The starting design was a 116-residue nanobody (VHH) set against a mostly helical surface of a luciferase family protein from Nonomuraea.

Target sequence: MAVPLSARGGGQTSYVERAKTEFGTWSVLAMTHAPDAVVFTVGDIEILRLIGRDTAHLHLTRPVLERLHEALAVSAHVHLATQEQDGWITLRLDTRADFDLLVALVSLAIKANTDPA

Starting binder sequence: EVQLVESGGGLVQAGGSLRLSCAASGSISSSDLMGWYRQAPGKQRVVVASILAGGFTLYSNSVKGRFTISRDNAKNTVYLQMNSLKPEDTAVYYCWLFDGTSSDYWGQGTQVTVSS

Predicted starting complex, target first:
């Protein structure tokens, strides 16, 4: 077999790949593969979709997002979706801080999508 | 129910420091979100700093680099270390707790006044 081209690029693991590994260990989440994405559900509710090398879509729910919107909007690491009323956000996973934020927010999304309102 | 009690406010000269504390009691989870808001006279209450589950912190741009939020889960207490204070930091500072689903709790507020 020829030397893989990825070996020439340094062998870095993307933060999307790290997120797949991390959340794959969380027993409350179920992982499903879809074209161009990996999907995590709690119960039957999709809460996280990891796309490509750098993108996470996360279902915080509307009540959570309404309370955190101001704090997230001032962060340089978060790109809020234009459809805030849907309770979804989009994070670009470029840095370790982005990954750490995602981990904290997934914990919230699990609680928000499983606890009675 | 949750009760939040702030302390540590006061009068300080510009350039000085204060440390705010907020003790939480009642039905508290380490996964609850906590933070500090402030309200200057005639203005809306706005976020200053938040601390998420796992210890991740978020700051408004006006305080980043000068203020530090921290949490002591054993004491159910959140702190705001405020350094390099400016007159525009003058406000009532409110502790905030959110249970992650639908319930917010607010302290009564503590006055911080920064003289020039």
């Amino acid at each position: 077999m020829a030397v893989p081209l990825s070996a020439r690029g340094g062998g870095q693991t993307s933060y999307v790949e790290r997120a797949k590994t991390e959340f794959g260990t969380w027993s409350v989440l179920a992982m499903t593969h879809a074209p161009d994405a990996v999907v995590f559900t709690v119960g039957d509710i999709e809460i996280l979709r990891l796309i490509g090398r750098d993108t996470a879509h996360l279902h915080l729910t509307r009540p959570v997002l309404e309370r955190l919107h101001e704090a997230l909007a001032v962060s340089a690491h978060v790109h809020l979706a234009t459809q805030e009323q849907d309770g979804w956000i989009t994070l670009r996973l470029d840095t370790r801080a982005d990954f750490d934020l995602l981990v904290a927010l997934v914990s919230l999304a699990i609680k928000a999508n499983t606890d009675p309102a | 129910e949750v009760q939040l009690v702030e302390s540590g406010g006061g009068l300080v000269q510009a350039g000085g420091s204060l440390r705010l504390s907020c003790a939480a009691s009642g039905s508290i989870s380490s996964s609850d979100l906590m933070g500090w808001y402030r309200q200057a006279p005639g203005k809306q209450r706005v976020v200053v700093a938040s601390i998420l589950a796992g210890g991740f912190t978020l700051y408004s741009n006006s305080v980043k680099g000068r203020f530090t939020i921290s949490r002591d889960n054993a004491k159910n207490t959140v702190y705001l270390q405020m350094n390099s204070l400016k007159p525009e930091d003058t406000a009532v500072y409110y502790c905030w707790l959110f249970d992650g689903t639908s319930s917010d709790y607010w302290g009564q507020g503590t006055q911080v006044t920064v003289s020039s």

All structures and binding outcomes described here were computed rather than measured. Residues are numbered sequentially along each chain, without an antibody numbering scheme.

The binder covered a largely nonpolar patch. Its CDR1 residue Leu33 lay against target Leu68 and Leu108. In CDR2, Leu52 met target Ala104, Phe56 met target Asp100 and Leu101, and Leu58 met target Ala71. Framework Val47 rested on target Glu70 and Ala71, and CDR3 Phe98 on target Val64 and Arg67.

Two basic target residues supplied the polar contacts. Lys111 formed a salt bridge with binder Asp32 and hydrogen bonds with binder Ser31 and the Asp99 backbone. Arg67 formed a salt bridge with binder Asp104 and a backbone hydrogen bond with binder Ser102.

## Step 1: Y59R/F98W

The binder carrying Y59R/F98W was predicted to underperform the starting design, which remained the template (the best design so far). Binder position 59 stayed at the fringe as arginine. Trp98 kept the phenylalanine's contacts and added target Pro63, but binder Val47 lost its packing on target Glu70, as did binder Asp104 on target Arg67. The larger ring may have disturbed its surroundings, though neither substitution was tested alone.

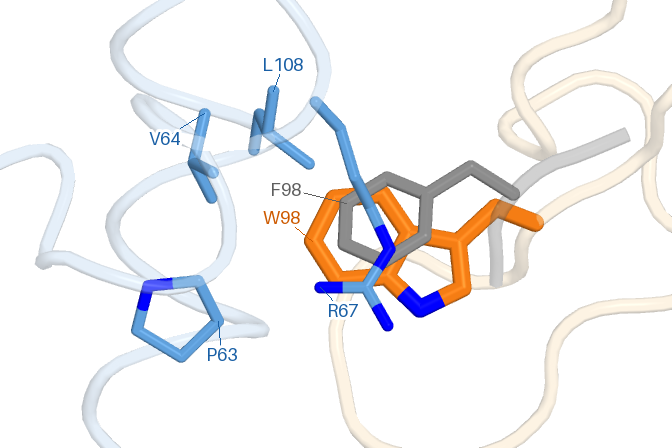
F98W is shown with target Pro63, Val64, Arg67 and Leu108, with the old side chain gray, the new one orange and target residues blue. Each close-up shows one of several predicted models, with close polar atoms joined by dashes; only those that persist from model to model count as bonds in the text.

## Step 2: F56N/F98D

Predicted binding under F56N/F98D was severely impaired, and the pair was dropped. Binder Asn56 only grazed the surface that phenylalanine had covered. Binder Asp98 met target Leu68 and formed a salt bridge with target Arg67, while binder Asp104 lost its own. The design seemed to have given up two aromatic rings merely to move a charge pair.

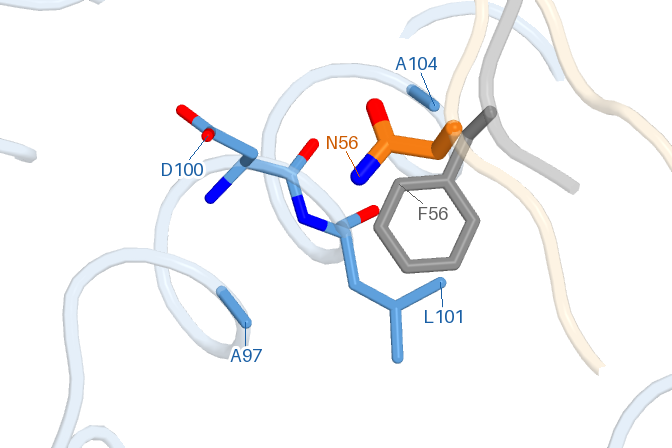
F56N is shown with target Ala97, Asp100, Leu101 and Ala104.

## Step 3: S31D/G54F

When S31D/G54F was introduced, the computed verdict was improvement, and this design became the template. Binder Gly54 had made no lasting contact, whereas Phe54 lay across target Val103, Ala104 and Ser107. Binder Ala53 also settled on target Ala104. Asp31 lost the serine's hydrogen bond to target Lys111. A ring covering small helix side chains was the likelier source of the gain, but the substitutions were not separated.

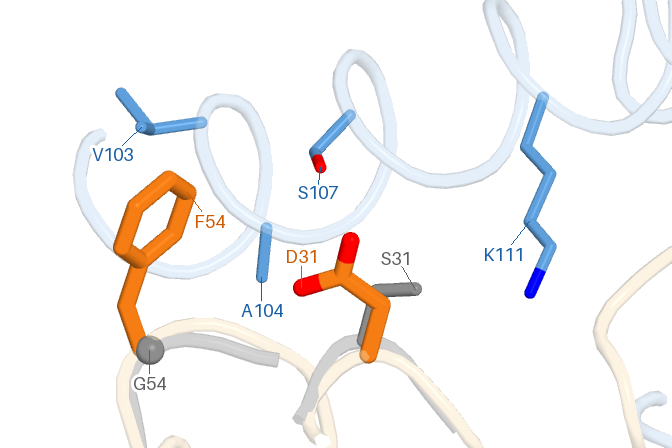
S31D/G54F is shown with target Val103, Ala104, Ser107 and Lys111.

## Step 4: T101V

With T101V, the binder outperformed the template in the predictions, and the substitution was carried forward. Both side chains rested against target Lys111. Valine has a methyl group in place of threonine's hydroxyl, which plausibly suited the hydrocarbon stretch of that lysine better.

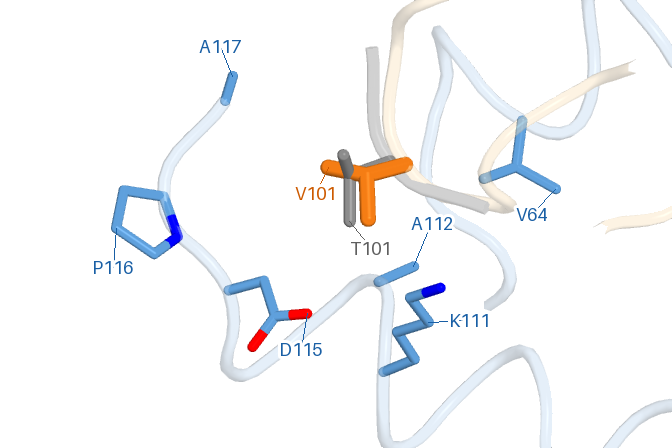
T101V is shown with target Val64, Lys111, Ala112 and Asp115.

## Step 5: A53E/F98R

Modelled binding under A53E/F98R was greatly impaired, so the template stood. Binder Ala53 had touched target Ala104, and binder Phe98 had covered target Val64 and Arg67. The variant could not be placed reliably, leaving its contacts unknown. Burying a charge, or putting arginine beside target Arg67, may have been costly.

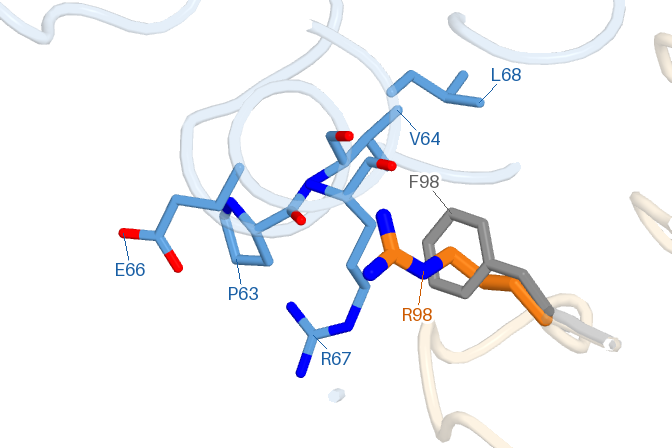
F98R is laid onto the earlier design's pose, near target Pro63, Val64, Glu66, Arg67 and Leu68.

## Step 6: D31A/L33D

For D31A/L33D, the predicted verdict was impairment, and neither substitution was kept. Binder Ala31 lost a faint contact with target Lys111. Binder Asp33 only skimmed target Leu68 and Leu108, where leucine had packed, and a carboxylate probably suited those nonpolar neighbours poorly. A new contact between binder Phe54 and target Trp26 did not compensate.

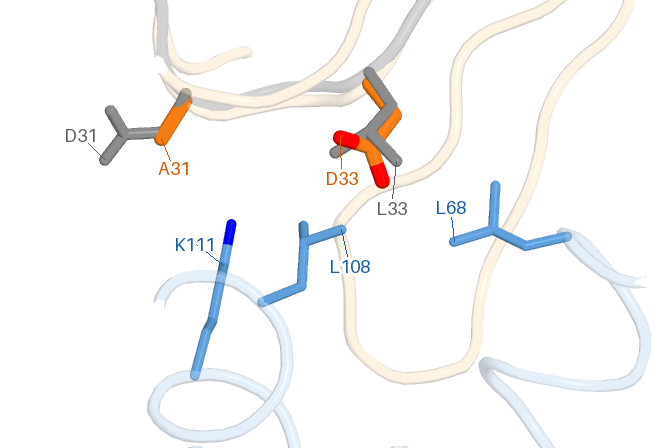
D31A/L33D is shown with target Leu68, Leu108 and Lys111.

## Step 7: L33T/Y59W

The binder carrying L33T/Y59W roughly matched the template in predicted binding and did not replace it. The shorter Thr33 loosened contact with target Leu68 and Leu108. Binder Tyr59 had just reached target Val74, whereas Trp59 lay against target His77, which also gained a backbone hydrogen bond with binder Thr57. Gains at this edge may have offset the lost packing.

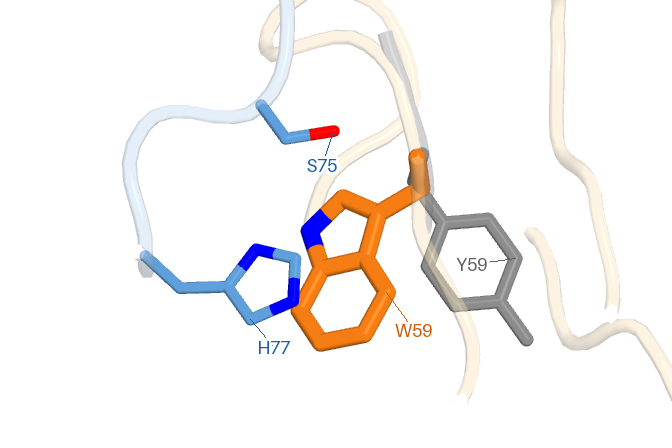
Y59W is shown with target Ser75 and His77.

## Step 8: A53L/F98Y

Computed binding under A53L/F98Y was impaired, and the template was retained. Binder position 53 shifted from target Ala104 to Ser107 and Leu108, while Tyr98 kept the phenylalanine's partners, target Val64 and Arg67. These contacts did not explain the decline, although leucine's bulk or tyrosine's hydroxyl could have fitted poorly.

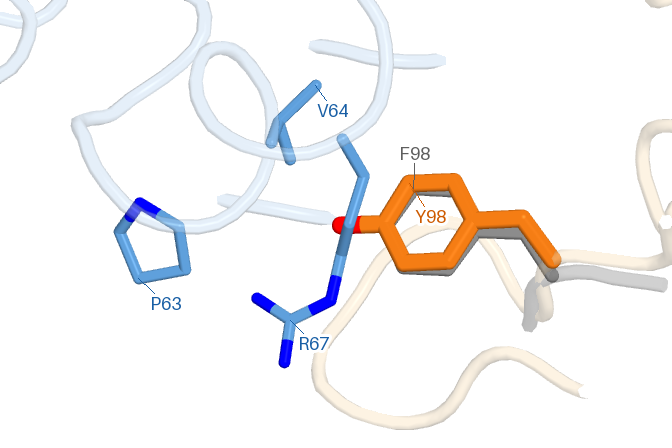
F98Y is shown with target Pro63, Val64 and Arg67.

## Step 9: D32S/S102F

Introducing D32S/S102F brought a large predicted impairment, and the pair was discarded. Binder Ser32 lost the aspartate's light contact with target Lys111, which formed a salt bridge with binder Asp31. Binder Phe102 kept the serine's backbone hydrogen bond to target Arg67, and binder Leu58 came away from target Val74. Such modest changes left the size of the drop unexplained.

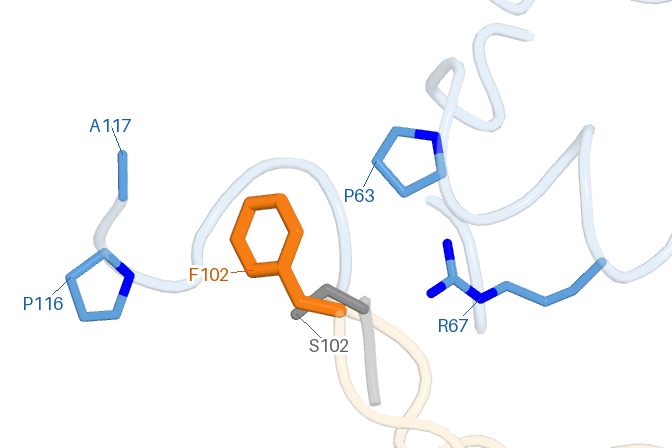
S102F is shown with target Pro63, Arg67, Pro116 and Ala117.

## Step 10: S50R/F56G

The S50R/F56G binder was predicted to fall far short of the template and was set aside. No dependable pose emerged. Glycine removed the ring that had covered target Ala97, Asp100 and Leu101, while arginine put a long, charged side chain where serine had brushed target Ala71. Either lost packing or crowding could have been responsible.

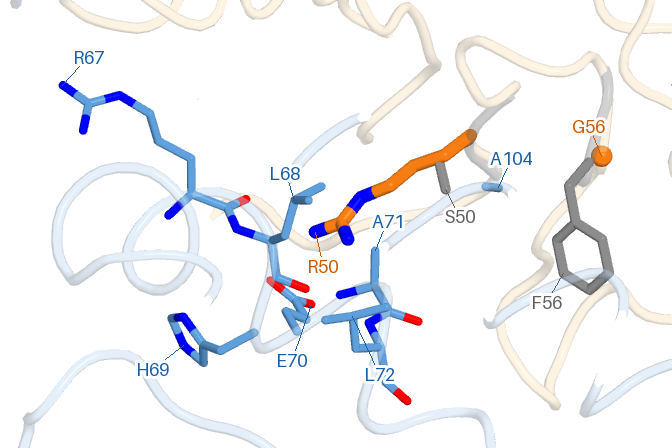
S50R/F56G is laid onto the earlier design's pose, near target Arg67 through Leu72 and Ala104.

## Step 11: A53N/V101G

Under A53N/V101G, predicted binding was impaired, leaving the template unchanged. Binder position 53 traded packing on target Ala104 for a hydrogen bond to target Ser107. Gly101 gave up valine's contact with target Lys111 and only grazed target Pro63. Binder Ser102 also lost its backbone hydrogen bond to target Arg67, perhaps because glycine loosened CDR3.

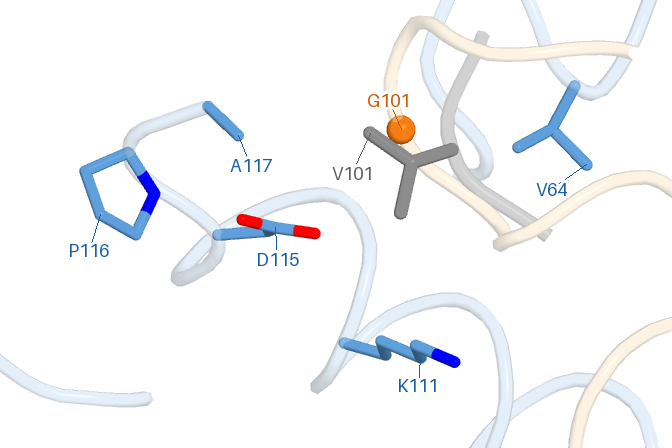
V101G is shown with target Val64, Lys111 and Asp115.

## Step 12: F54G/V101T

The computed verdict on F54G/V101T was impairment, so the binder kept Phe54 and Val101. Returning to glycine uncovered target Val103, Ala104 and Ser107, while threonine still met target Lys111 and added target Asp115. Losing ground on this double reversal agreed with steps 3 and 4, without showing each position's share.

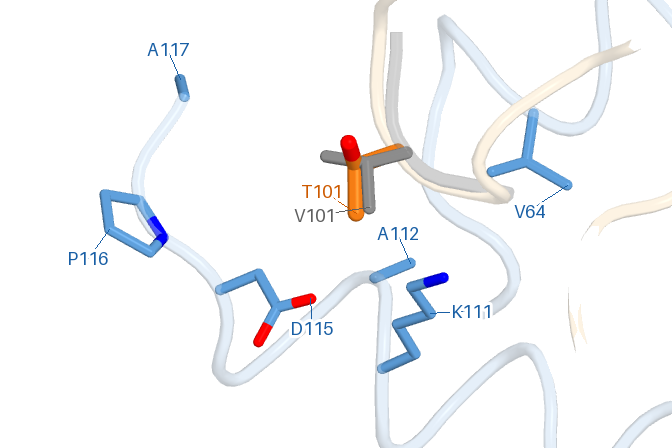
V101T is shown with target Val64, Lys111, Ala112 and Asp115.

## Step 13: L58F/D104Q

Carrying L58F/D104Q, the binder underperformed the template by a wide predicted margin and was not retained. Binder Phe58 kept leucine's contact with target Leu72 but exchanged target Val74 for Leu101. Binder Gln104 still lay against target Arg67 but, being neutral, could not form the salt bridge. The missing charge and the bulkier ring were both plausible causes.

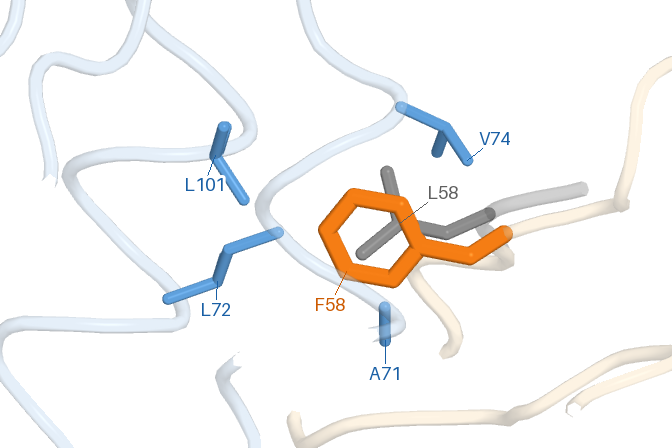
L58F is shown with target Ala71, Leu72, Val74 and Leu101.

## Step 14: A53P

Modelled binding under A53P was essentially preserved, and the template stayed as it was. Proline met target Ser107 and Leu108, where alanine had met target Ala104. Binder Leu52 took up the Ala104 contact, and binder Phe54 exchanged target Ser107 for Trp26. Packing appeared to have been redistributed with little net gain.

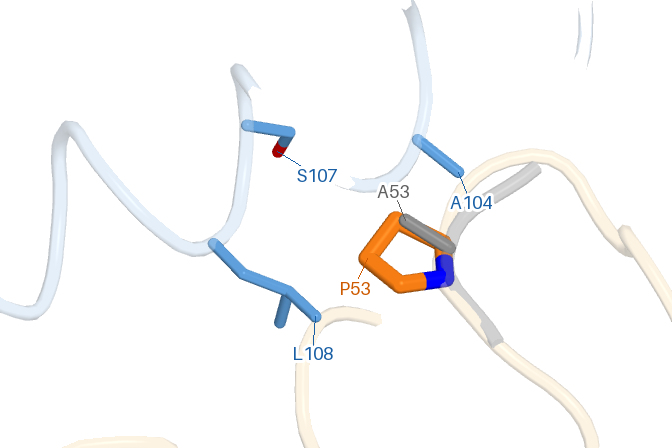
A53P is shown with target Ala104, Ser107 and Leu108.

## Step 15: F54N/L58M

When F54N/L58M was introduced, the prediction was impairment, and the pair was dropped. Binder Asn54 held on to target Ala104 but lost target Val103 and Ser107. Binder Met58 met target Ala71 instead of Leu72 and Val74. Reduced nonpolar coverage at either position could have accounted for the result.

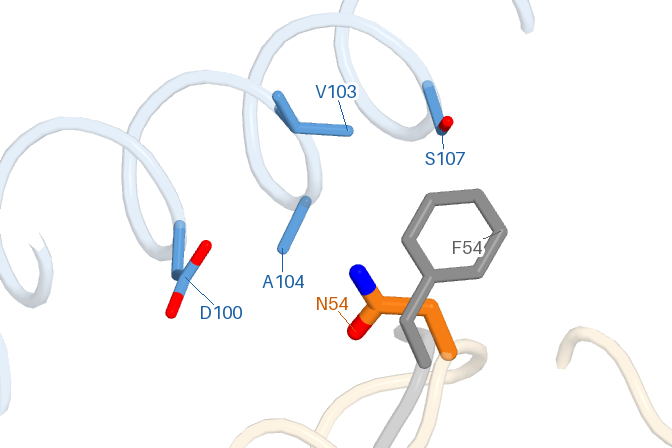
F54N is shown with target Asp100, Val103, Ala104 and Ser107.

## Step 16: S102D

The S102D binder was predicted to be about level with the template, which kept its serine. The hydrogen bond to target Arg67 survived, as might be expected of a backbone contact, and binder Phe54 picked up target Trp26. The added negative charge formed no salt bridge despite the nearby arginine.

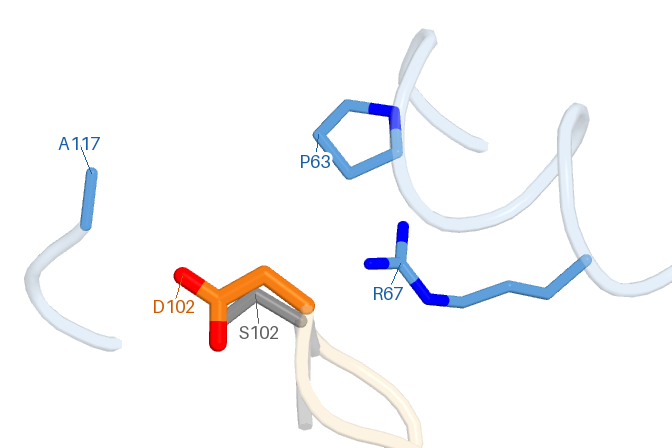
S102D is shown with target Pro63, Arg67 and Ala117.

## Step 17: S103E

Predicted binding under S103E was about the same, and the substitution was not adopted. Neither serine nor glutamate made a lasting contact with the target, so the charge probably sat harmlessly in solvent.

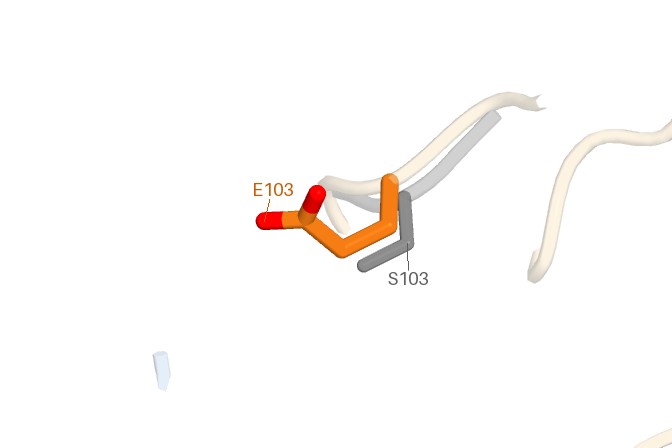
S103E is shown with no target residue close enough to be drawn.

## Step 18: L33P/A53P

With L33P/A53P, the computed verdict was improvement, and both substitutions were kept. Binder Pro33 retained target Leu108 but lost target Leu68. Binder Pro53 kept alanine's contact with target Ala104 and added target Ser107 and Leu108, while binder Phe54 gained target Trp26. Because A53P alone had been neutral on the same template, the gain appeared to need Pro33, by itself or in partnership. Proline restricts the backbone and may have held the loops in a favorable shape.

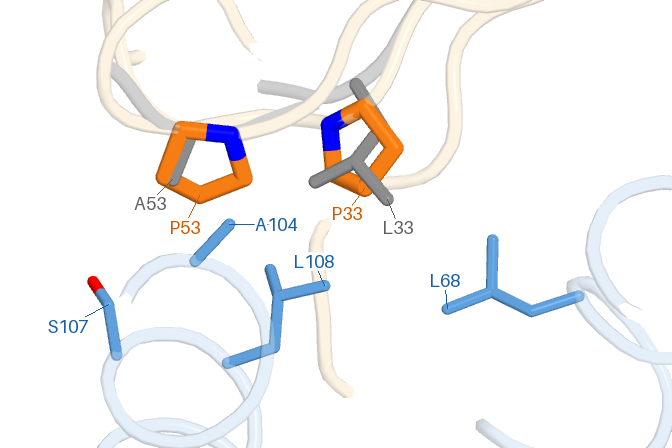
L33P/A53P is shown with target Leu68, Ala104, Ser107 and Leu108.

## The resulting design

The best design came from step 18 and carried S31D/L33P/A53P/G54F/T101V. It was predicted to bind far better than the starting design, and its interface was modelled with confidence.

Final binder sequence: EVQLVESGGGLVQAGGSLRLSCAASGSISSDDPMGWYRQAPGKQRVVVASILPFGFTLYSNSVKGRFTISRDNAKNTVYLQMNSLKPEDTAVYYCWLFDGVSSDYWGQGTQVTVSS

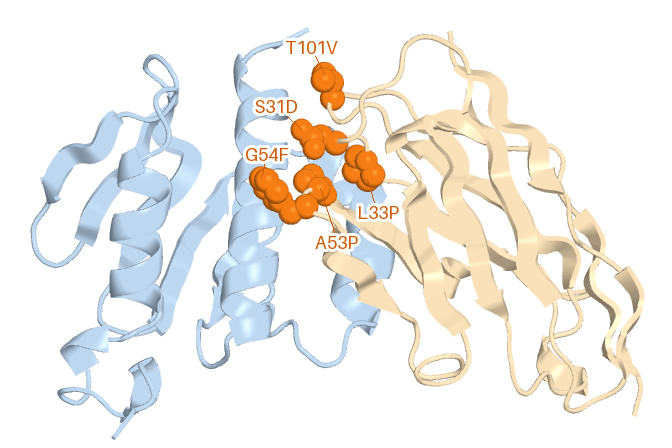
The whole final complex is shown with the target pale blue, the binder pale orange and the side chains that differ from the start as orange spheres.

## What the predictions favored

The predictions favored nonpolar coverage of the target's helices. Binder Phe54 covered target Trp26, Val103, Ala104 and Ser107, binder Phe56 covered target Asp100 and Leu101, and binder Phe98 covered target Val64 and Arg67. Binder Val47 and Leu58 met target Ala71. Every variant that replaced one of those phenylalanines or Leu58 fared worse, even with another aromatic residue, although each also carried a second substitution.

Compact nonpolar side chains did best at the binder's positions 33, 53 and 101, with the two prolines beside target Leu108 and valine against target Lys111. Only the valine gave a predicted gain when tested alone.

Around this packing, the favored binder offered partners to the target's basic residues. Its Asp32 and the Asp99 backbone engaged target Lys111, while its Asp104 and the Ser102 backbone met target Arg67, though Asp104 showed only packing in the final model. Extra negative charge at binder positions 102 and 103 was tolerated without benefit.

With the caution that paired substitutions require, the predictions argued against charges at binder positions 33, 53 and 98, large side chains at 50 and 102, loss of the aspartates at 32 and 104, and small or polar replacements for the rings at 54 and 56.